# Shaping a nanobody against a bacterial PEGA domain-containing protein

The target, a bacterial PEGA domain-containing protein (possibly a single domain of it): MSGSYLSTSNPYFNDRYSFNTTISNLNSNYLPYGYGNGSITVWTNCGTDGNIKVYLNGTYIGKLTKYFINGIPNCGELGTLSVNKPEGIYKIEAKGNEYSWSGNIKISRDRCLIQGLQK

The starting nanobody (VHH): QVQLQESGGGLVQAGGSLRLSCAASERTSRISQVGWFRQGPGKEREFAAAIIWKSGKTYYADSVKGRFTISRDNDKNTVYLQMNSLKPDDTAVYYCAADIITDDDAVPDLDFYDYWGQGTQVTVSS

The predicted pose of the binder on its target:
């Protein structure tokens, strides 16, 4: 498992997710309405490193207690960590018992970034 | 596996003092921080104090600053909460919590901590 998924400028698979949910995304409570905010949905395929604590720009935003091994979850799906943030560049860090992930991500207005922490 | 055991709770008059202890039942150098949380009657569990194991840096909720002191004993793998000038509002079940994730600062969010004791009751009578 590599952390390259976090470190990649994988900027626009999430754009496709936003397009795929366009009808259900109109006036969505999931994305902040009219305020320059986007969202990030963090998930992991790692079930063997305890709960994974996640930070944006050094601030703890939550933890992952579930994992996915059969595909990429949708934005906001149960078992992911999903938060709304102003658009911008963030340093994401994640720490499990033995493993860590880090990288830079871009949260874009009115879009959902789906970010995997893969092992 | 970190297991935590609180002790030292009890009934005390307002203005009095108590010292709580939190002992880790398994010795491990992986504990990175220890916190005390409390839950009063009909209230949500809230942060009280924390200590970063490696640096010894301490953090306190505003409601207890100046009255509570958190400390550690590396030799006994134990953390203490000295509670002075107790008030009826300090009545709560006090929980010790710990985590092994390395962090430079305490996280006052109860969601962060993966290891918890069962709690010890502190009752402050007027």
């Amino acid at each position: 498992m590599s952390g390259s998924y976090l470190s990649t400028s994988n900027p626009y698979f999430n754009d496709r997710y936003s397009f795929n949910t366009t009808i259900s995304n109109l006036n969505s409570n999931y994305l902040p309405y009219g305020y320059g905010n986007g969202s990030i949905t963090v998930w992991t395929n790692c079930g063997t490193d305890g709960n994974i604590k996640v930070y944006l720009n050094g601030t703890y935003i939550g933890k992952l207690t579930k994992y996915f091994i059969n595909g990429i979850p949708n934005c906001g799906e149960l078992g992911t960590l999903s938060v709304n943030k102003p658009e911008g560049i963030y340093k994401i860090e994640a720490k499990g018992n033995e493993y860590s992930w880090s990288g830079n991500i871009k949260i874009s207005r009115d879009r959902c970034l789906i970010q995997g922490l893969q092992k | 596996q970190v297991q935590l055991q609180e002790s030292g709770g009890g009934l005390v008059q307002a203005g009095g003092s108590l010292r709580l202890s939190c002992a880790a039942s398994e010795r491990t150098s992986r504990i990175s921080q220890v916190g005390w949380f409390r839950q009063g009657p009909g209230k949500e569990r809230e942060f009280a104090a924390a200590i970063i194991w490696k640096s010894g840096k301490t953090y306190y909720a505003d409601s207890v600053k100046g009255r509570f002191t958190i400390s550690r004993d590396n030799d006994k793998n134990t953390v203490y909460l000295q509670m002075n000038s107790l008030k009826p509002d300090d009545t709560a079940v006090y929980y010790c919590a710990a985590d092994i994730i390395t962090d430079d600062d305490a996280v006052p969010d109860l969601d962060f901590y993966d290891y918890w004791g069962q709690g010890t009751q502190v009752t402050v009578s007027s």

The site on the target consists of Lys53, Tyr55, Tyr60, Lys63 and Lys95 in strands, and Gly50, Asn51, Gly96 and Asn97 in loops. Numbering runs sequentially along each chain, not by an antibody scheme. All structures and binding effects here are computed, not measured. The starting nanobody has no reliably predicted position on the target.

## Position 100 and the rest of CDR3

The first replacement, I100Y in CDR3, is predicted to stabilize the complex. The nanobody now takes a defined position, with its Tyr100 resting against target Asn97. A flat ring plausibly covers that amide better than branched isoleucine can. This becomes the best design so far.

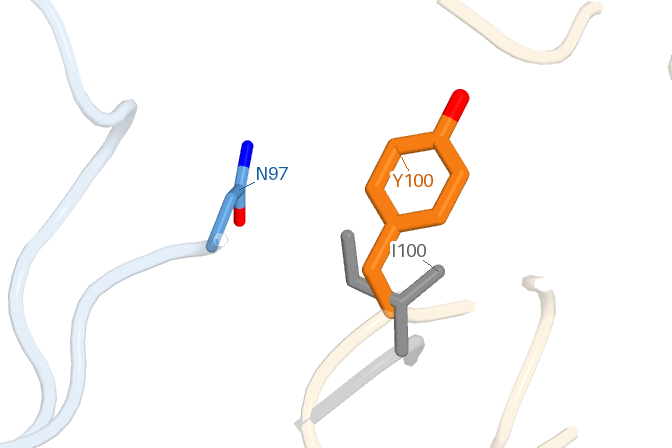
I100Y beside target Asn97, with the old side chain gray, the new one orange and the target blue. Only one of the repeated predictions is pictured each time, with dashes for its possible hydrogen bonds; a bond that most other predictions lack is treated as absent in the text.

Adding K57R in CDR2 with D109N and D111G in CDR3 is predicted to destabilize the complex greatly, and the placement becomes uncertain. Binder Lys57 and Asp109 have no consistent partners beforehand, whereas Asp111 hydrogen-bonds to target Tyr60 and has a backbone hydrogen bond with target Lys63. Glycine removes the carboxylate and loosens the loop, making it the likeliest cause, though it is not tested alone.

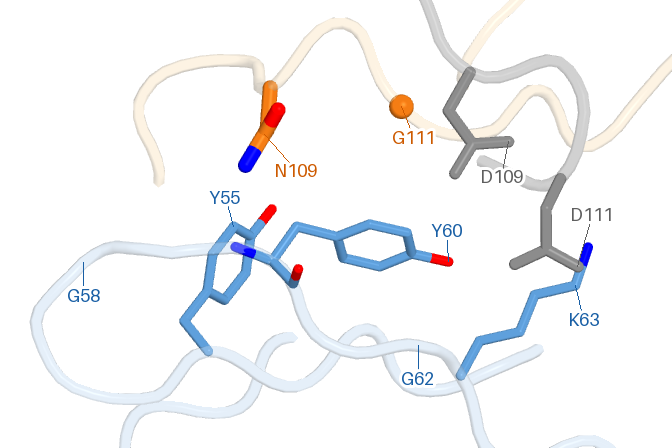
D111G and D109N laid onto the earlier pose, near target Tyr55, Tyr60 and Lys63.

Y100L is predicted to destabilize the complex. With binder Tyr100 no longer against target Asn97, no dependable arrangement emerges. Leucine resembles the original isoleucine, so hydrophobic bulk alone seems insufficient here. Tyrosine stays.

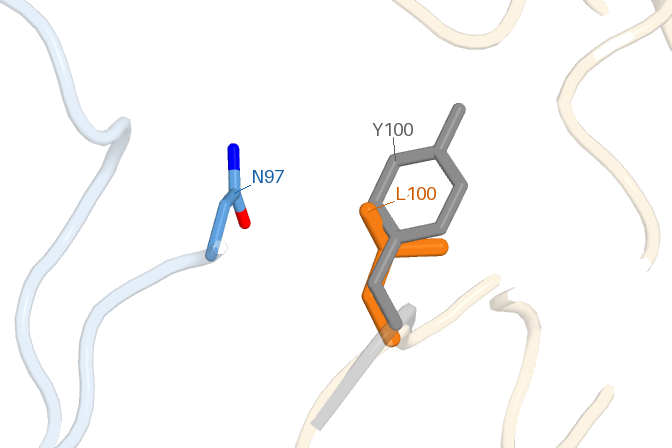
Y100L beside target Asn97.

For D103E with Y115V, both in CDR3, the prediction is a large destabilization. Binder Asp103 only grazes target Tyr55, as binder Tyr115 does target Asn97, yet a longer acid and a smaller side chain leave the nanobody without a clear position. Such light contacts do not explain so large a loss.

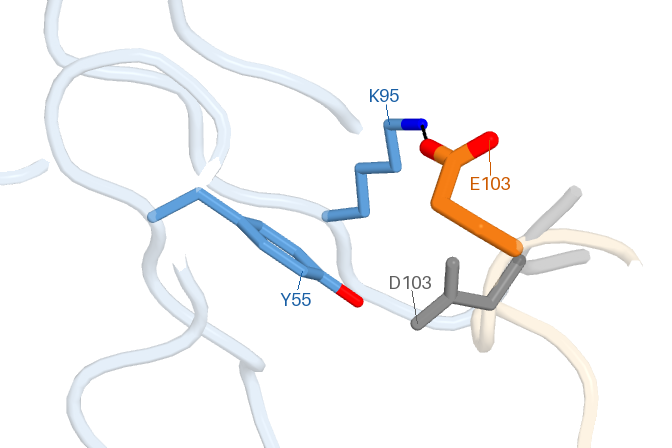
D103E near target Tyr55 and Lys95.

F112D alone is predicted to destabilize the complex severely. In CDR3, Phe112 lies against target Lys53 and Tyr60 and shares a backbone hydrogen bond with that lysine; with aspartate, the placement is unreliable. An acid might look attractive near a lysine, but this spot apparently needs a broad nonpolar surface against the lysine's carbon chain and the tyrosine ring.

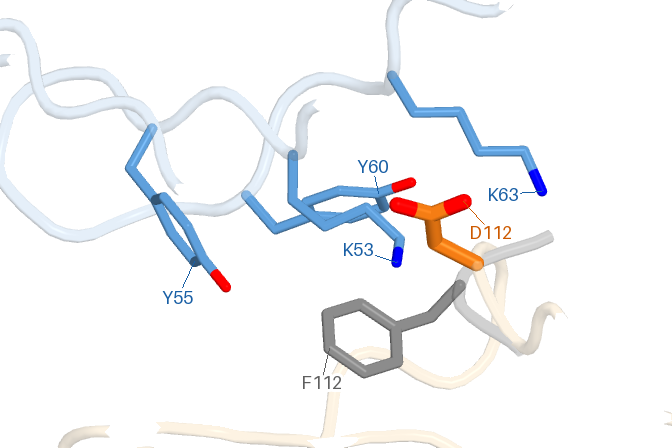
F112D laid onto the earlier pose, among target Lys53, Tyr55, Tyr60 and Lys63.

Pairing Y100K with D114N also brings a large predicted destabilization. Asp114 in CDR3 forms salt bridges with target Lys53 and Lys63, and both touches and hydrogen-bonds to target Asn51. Asparagine keeps the shape but drops the charge, while binder Lys100 trades the ring on target Asn97 for a positive charge near a lysine-rich surface. Either could account for the loss of a defined pose.

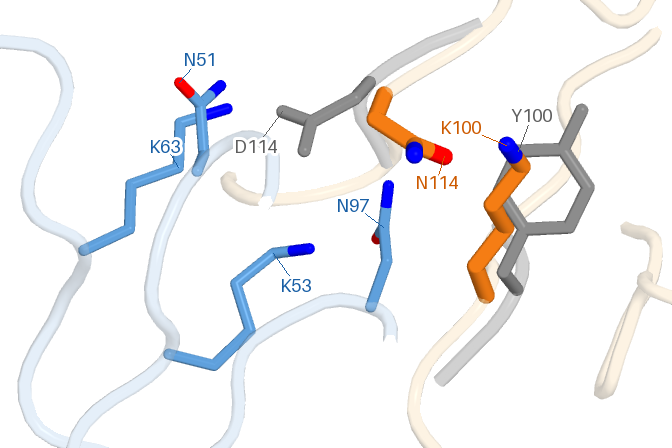
D114N and Y100K laid onto the earlier pose, with target Asn51, Lys53, Lys63 and Asn97.

## The middle of CDR3, and CDR1

A106Q, made on the design carrying only I100Y, is predicted to stabilize the complex. Binder Ala106 has no regular contact, while the longer glutamine just reaches target Gly58. Extra reach may help, although this faint touch is a thin explanation. Gln106 is carried forward.

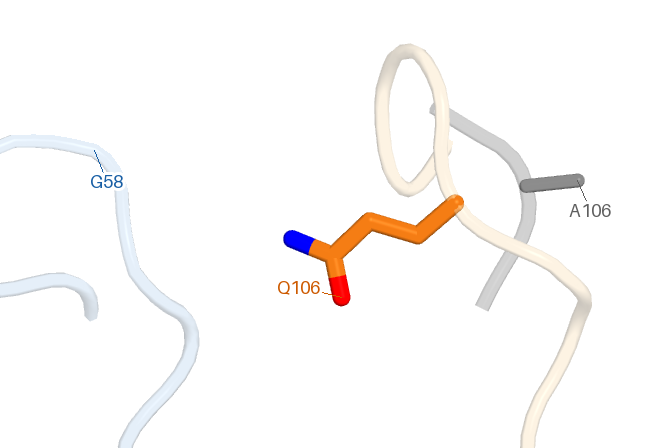
A106Q near target Gly58.

R30S in CDR1, together with D114Y and Y115W, is predicted to destabilize the complex greatly. In the best design so far, binder Arg30 brushes target Asn97 and Glu98, binder Asp114 bridges two target lysines, and binder Tyr115 hydrogen-bonds to target Asn97. The variant cannot be placed reliably. Losing the acid is a plausible cause, but tryptophan also removes a hydroxyl and adds bulk.

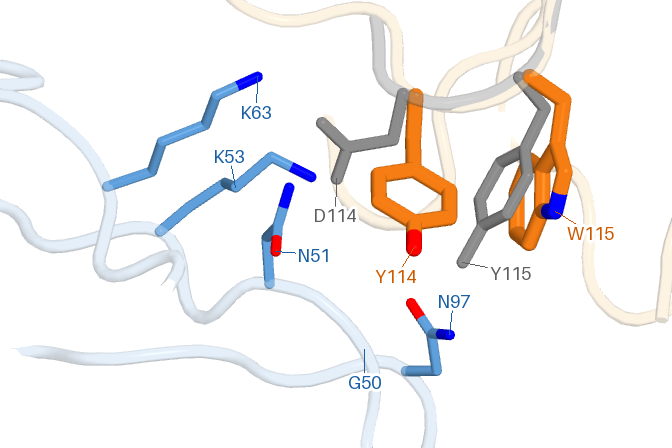
D114Y and Y115W laid onto the earlier pose, near target Asn51, Lys53, Lys63 and Asn97.

Combining T28S and Q33G in CDR1 with Y100L gives a less stable predicted complex. Neither binder Thr28 nor Gln33 has a steady partner to lose. Removing the ring from target Asn97 could be enough to explain the uncertain pose, since Y100L alone behaves the same way.

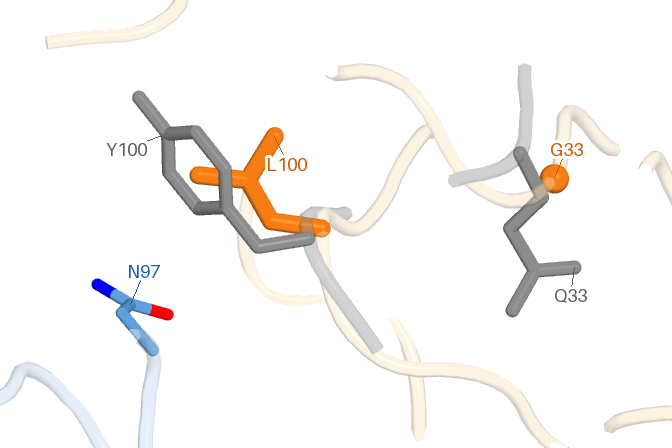
Y100L and Q33G, with target Asn97.

I101T with P108R, both in CDR3, is predicted to stabilize the complex greatly. Binder Ile101 contacts target Lys53, Lys95 and Gly96, and the smaller threonine keeps only Lys53. Position 108 has no lasting contact as either proline or arginine. The gains appear elsewhere: binder Asp103 now leans on and hydrogen-bonds to target Tyr55, and binder Gln106 settles against target Tyr60. Less bulk or the loss of proline's constraint may let the loop seat differently. Both replacements are kept.

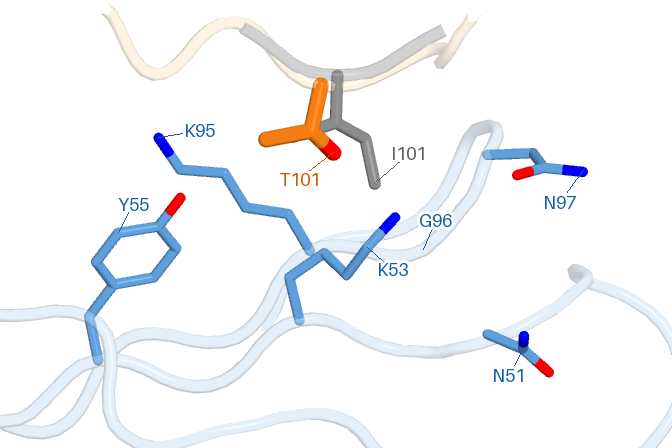
I101T near target Lys53, Tyr55, Lys95 and Gly96.

## Around target Tyr60 and Lys63

R30K with D111E leaves predicted stability essentially unchanged. Binder Arg30 at this stage forms a salt bridge with target Glu98, and lysine does likewise. Binder Glu111 retains aspartate's backbone hydrogen bond with target Lys63. Charges and contacts are conserved, and this design is not adopted.

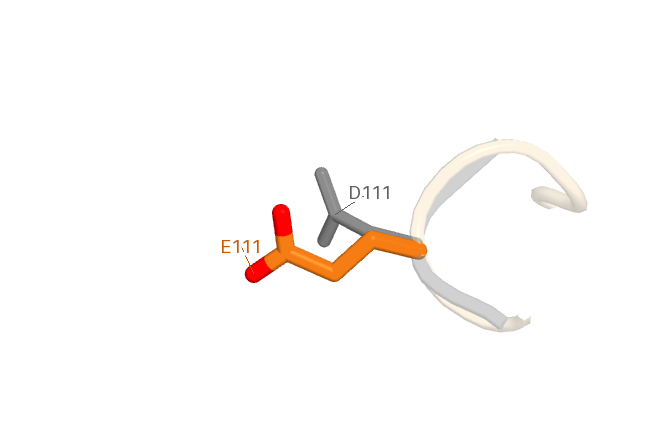
D111E with the old binder laid onto the new pose, and no target residue near enough to draw.

The CDR3 trio T102A, D109N and D111E is predicted to stabilize the complex. Binder Ala102 skims target Tyr55 as threonine does, and binder Asn109 gains a light touch on target Tyr60. Binder Glu111 keeps the backbone bond, hydrogen-bonds to target Tyr60 and lies against both that ring and target Lys63. Its extra length seems useful, but the previous design includes D111E without benefit, so the accompanying replacements may matter. All three join the best design so far.

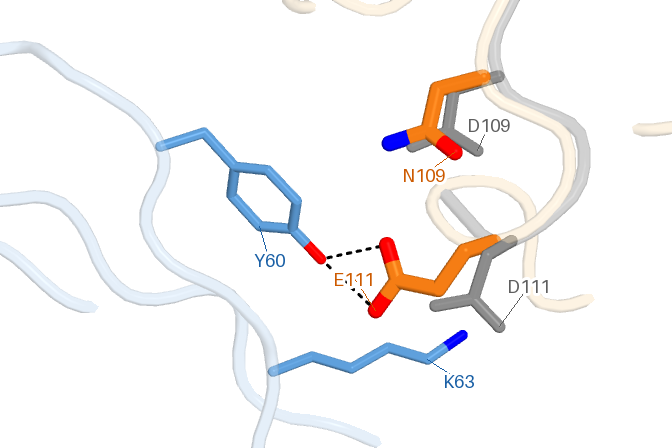
D111E and D109N beside target Tyr60 and Lys63.

## Around target Asn51 and Asn97

Y100F is predicted to destabilize the complex. Binder Phe100 still rests on target Asn97, preserving a defined pose that the earlier leucine designs lack. This suggests that the ring helps position the nanobody and the hydroxyl adds something further, though the contacts do not show what. Tyr100 is retained.

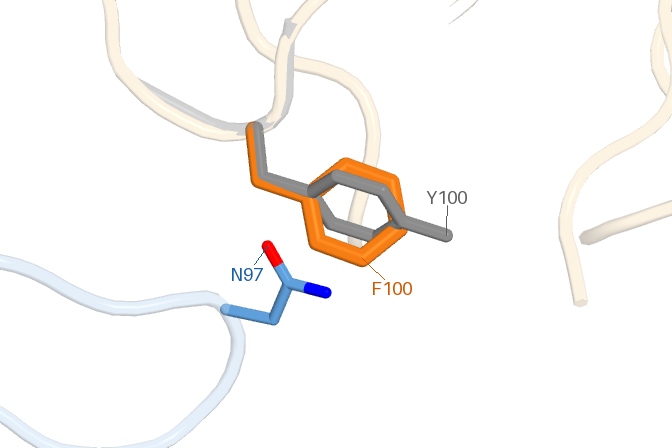
Y100F beside target Asn97.

A large predicted destabilization follows R30N, Y100R and D114Y. Binder Arg30 has only a glancing contact with target Asn97, but the other replacements remove the ring on that residue and the acid between target Lys53 and Lys63. No trustworthy pose remains, and the individual effects cannot be separated.

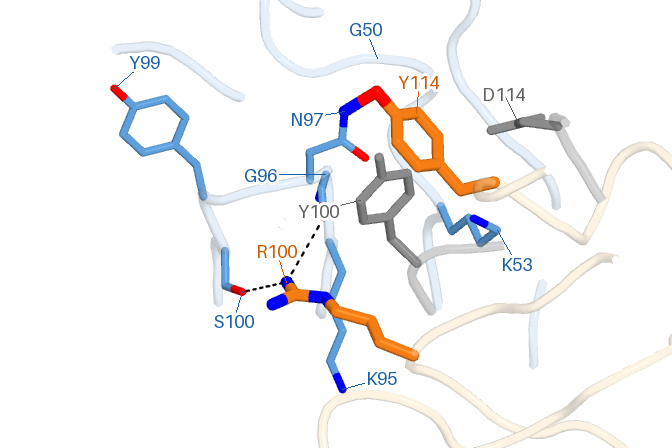
D114Y and Y100R near target Gly50, Lys53, Lys95 and Asn97.

R30T, Q106M and D114N together are predicted to destabilize the complex sharply. They alter the binder's light touch on target Asn97, its contact with target Tyr60 and its salt bridges, respectively, and the placement becomes doubtful. Binder Tyr100 is intact this time, which strengthens the suspicion that neutralizing Asp114 is costly.

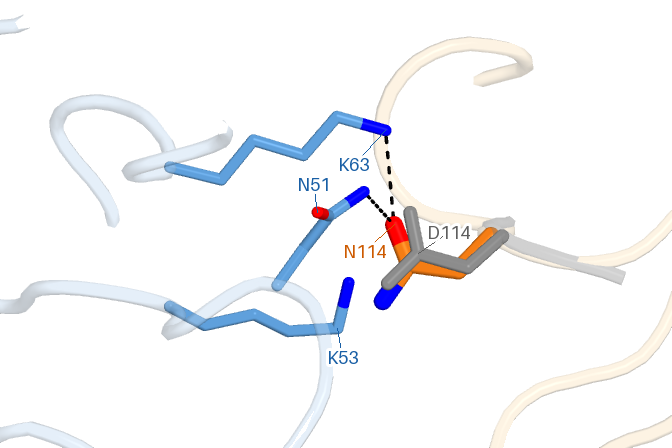
D114N with target Asn51, Lys53 and Lys63.

With Y115H alone, the complex is predicted to lose stability. Binder Tyr115 hydrogen-bonds to target Asn97, whereas histidine makes no consistent contact. Histidine can form hydrogen bonds too, but is probably too short to do so here.

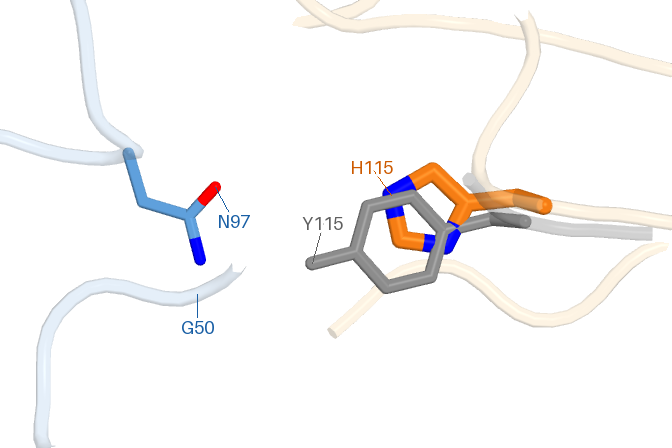
Y115H near target Gly50 and Asn97.

A102V, D114N and Y115R are predicted to destabilize the complex heavily, leaving no clear pose. Binder Ala102 is only marginally in contact with target Tyr55, so the other replacements are likelier causes. They remove the acid paired with the target lysines and put a positive charge in place of the tyrosine bonded to target Asn97.

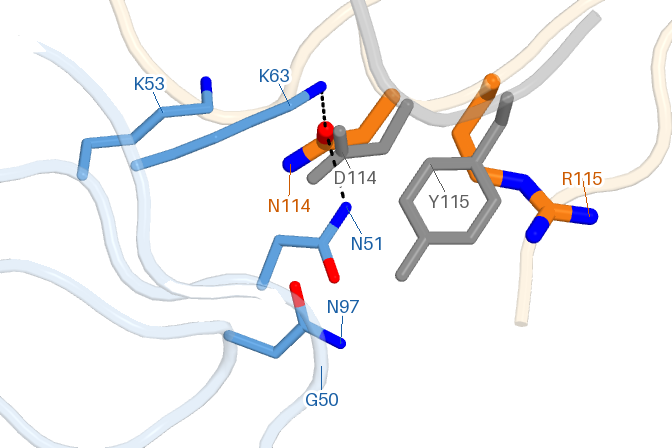
D114N and Y115R near target Asn51, Lys53, Lys63 and Asn97.

## What this target wants from a binder

The best design overall carries I100Y, I101T, T102A, A106Q, P108R, D109N and D111E: QVQLQESGGGLVQAGGSLRLSCAASERTSRISQVGWFRQGPGKEREFAAAIIWKSGKTYYADSVKGRFTISRDNDKNTVYLQMNSLKPDDTAVYYCAADYTADDDQVRNLEFYDYWGQGTQVTVSS

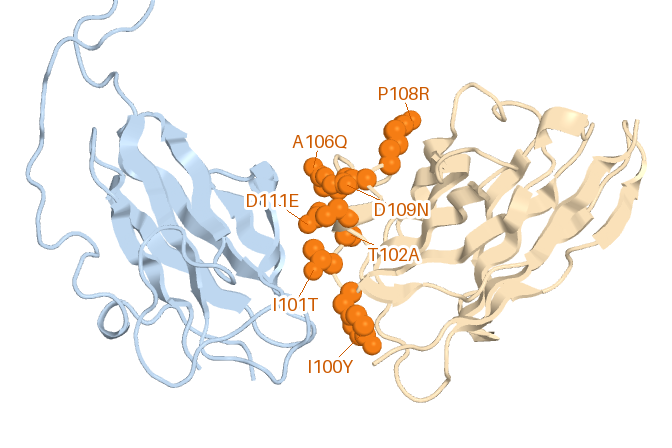
The final complex, with the target pale blue, the binder pale orange and side chains that differ from the start as orange spheres.

This complex is confidently modelled and predicted to be far more stable than the starting one, with CDR3 carrying the interface. The predictions favor binder acids facing the target's lysines and tyrosines: Asp99 pairs with Lys53, Asp114 with Lys53 and Lys63, and Asp103 and Glu111 hydrogen-bond to Tyr55 and Tyr60 respectively.

They also favor aromatic binder residues, with Phe112 against target Lys53 and Tyr60, and tyrosines at 100 and 115 meeting target Asn97. Binder Gln106 adds contact with target Tyr60, and the Thr101 and Arg108 pair appears to help indirectly.

The predictions argue against aliphatic residues or phenylalanine at 100, aspartate at 112 and histidine at 115. Every design lacking Asp114 also fares much worse, though always with other replacements present, so keeping that charge is the cautious choice.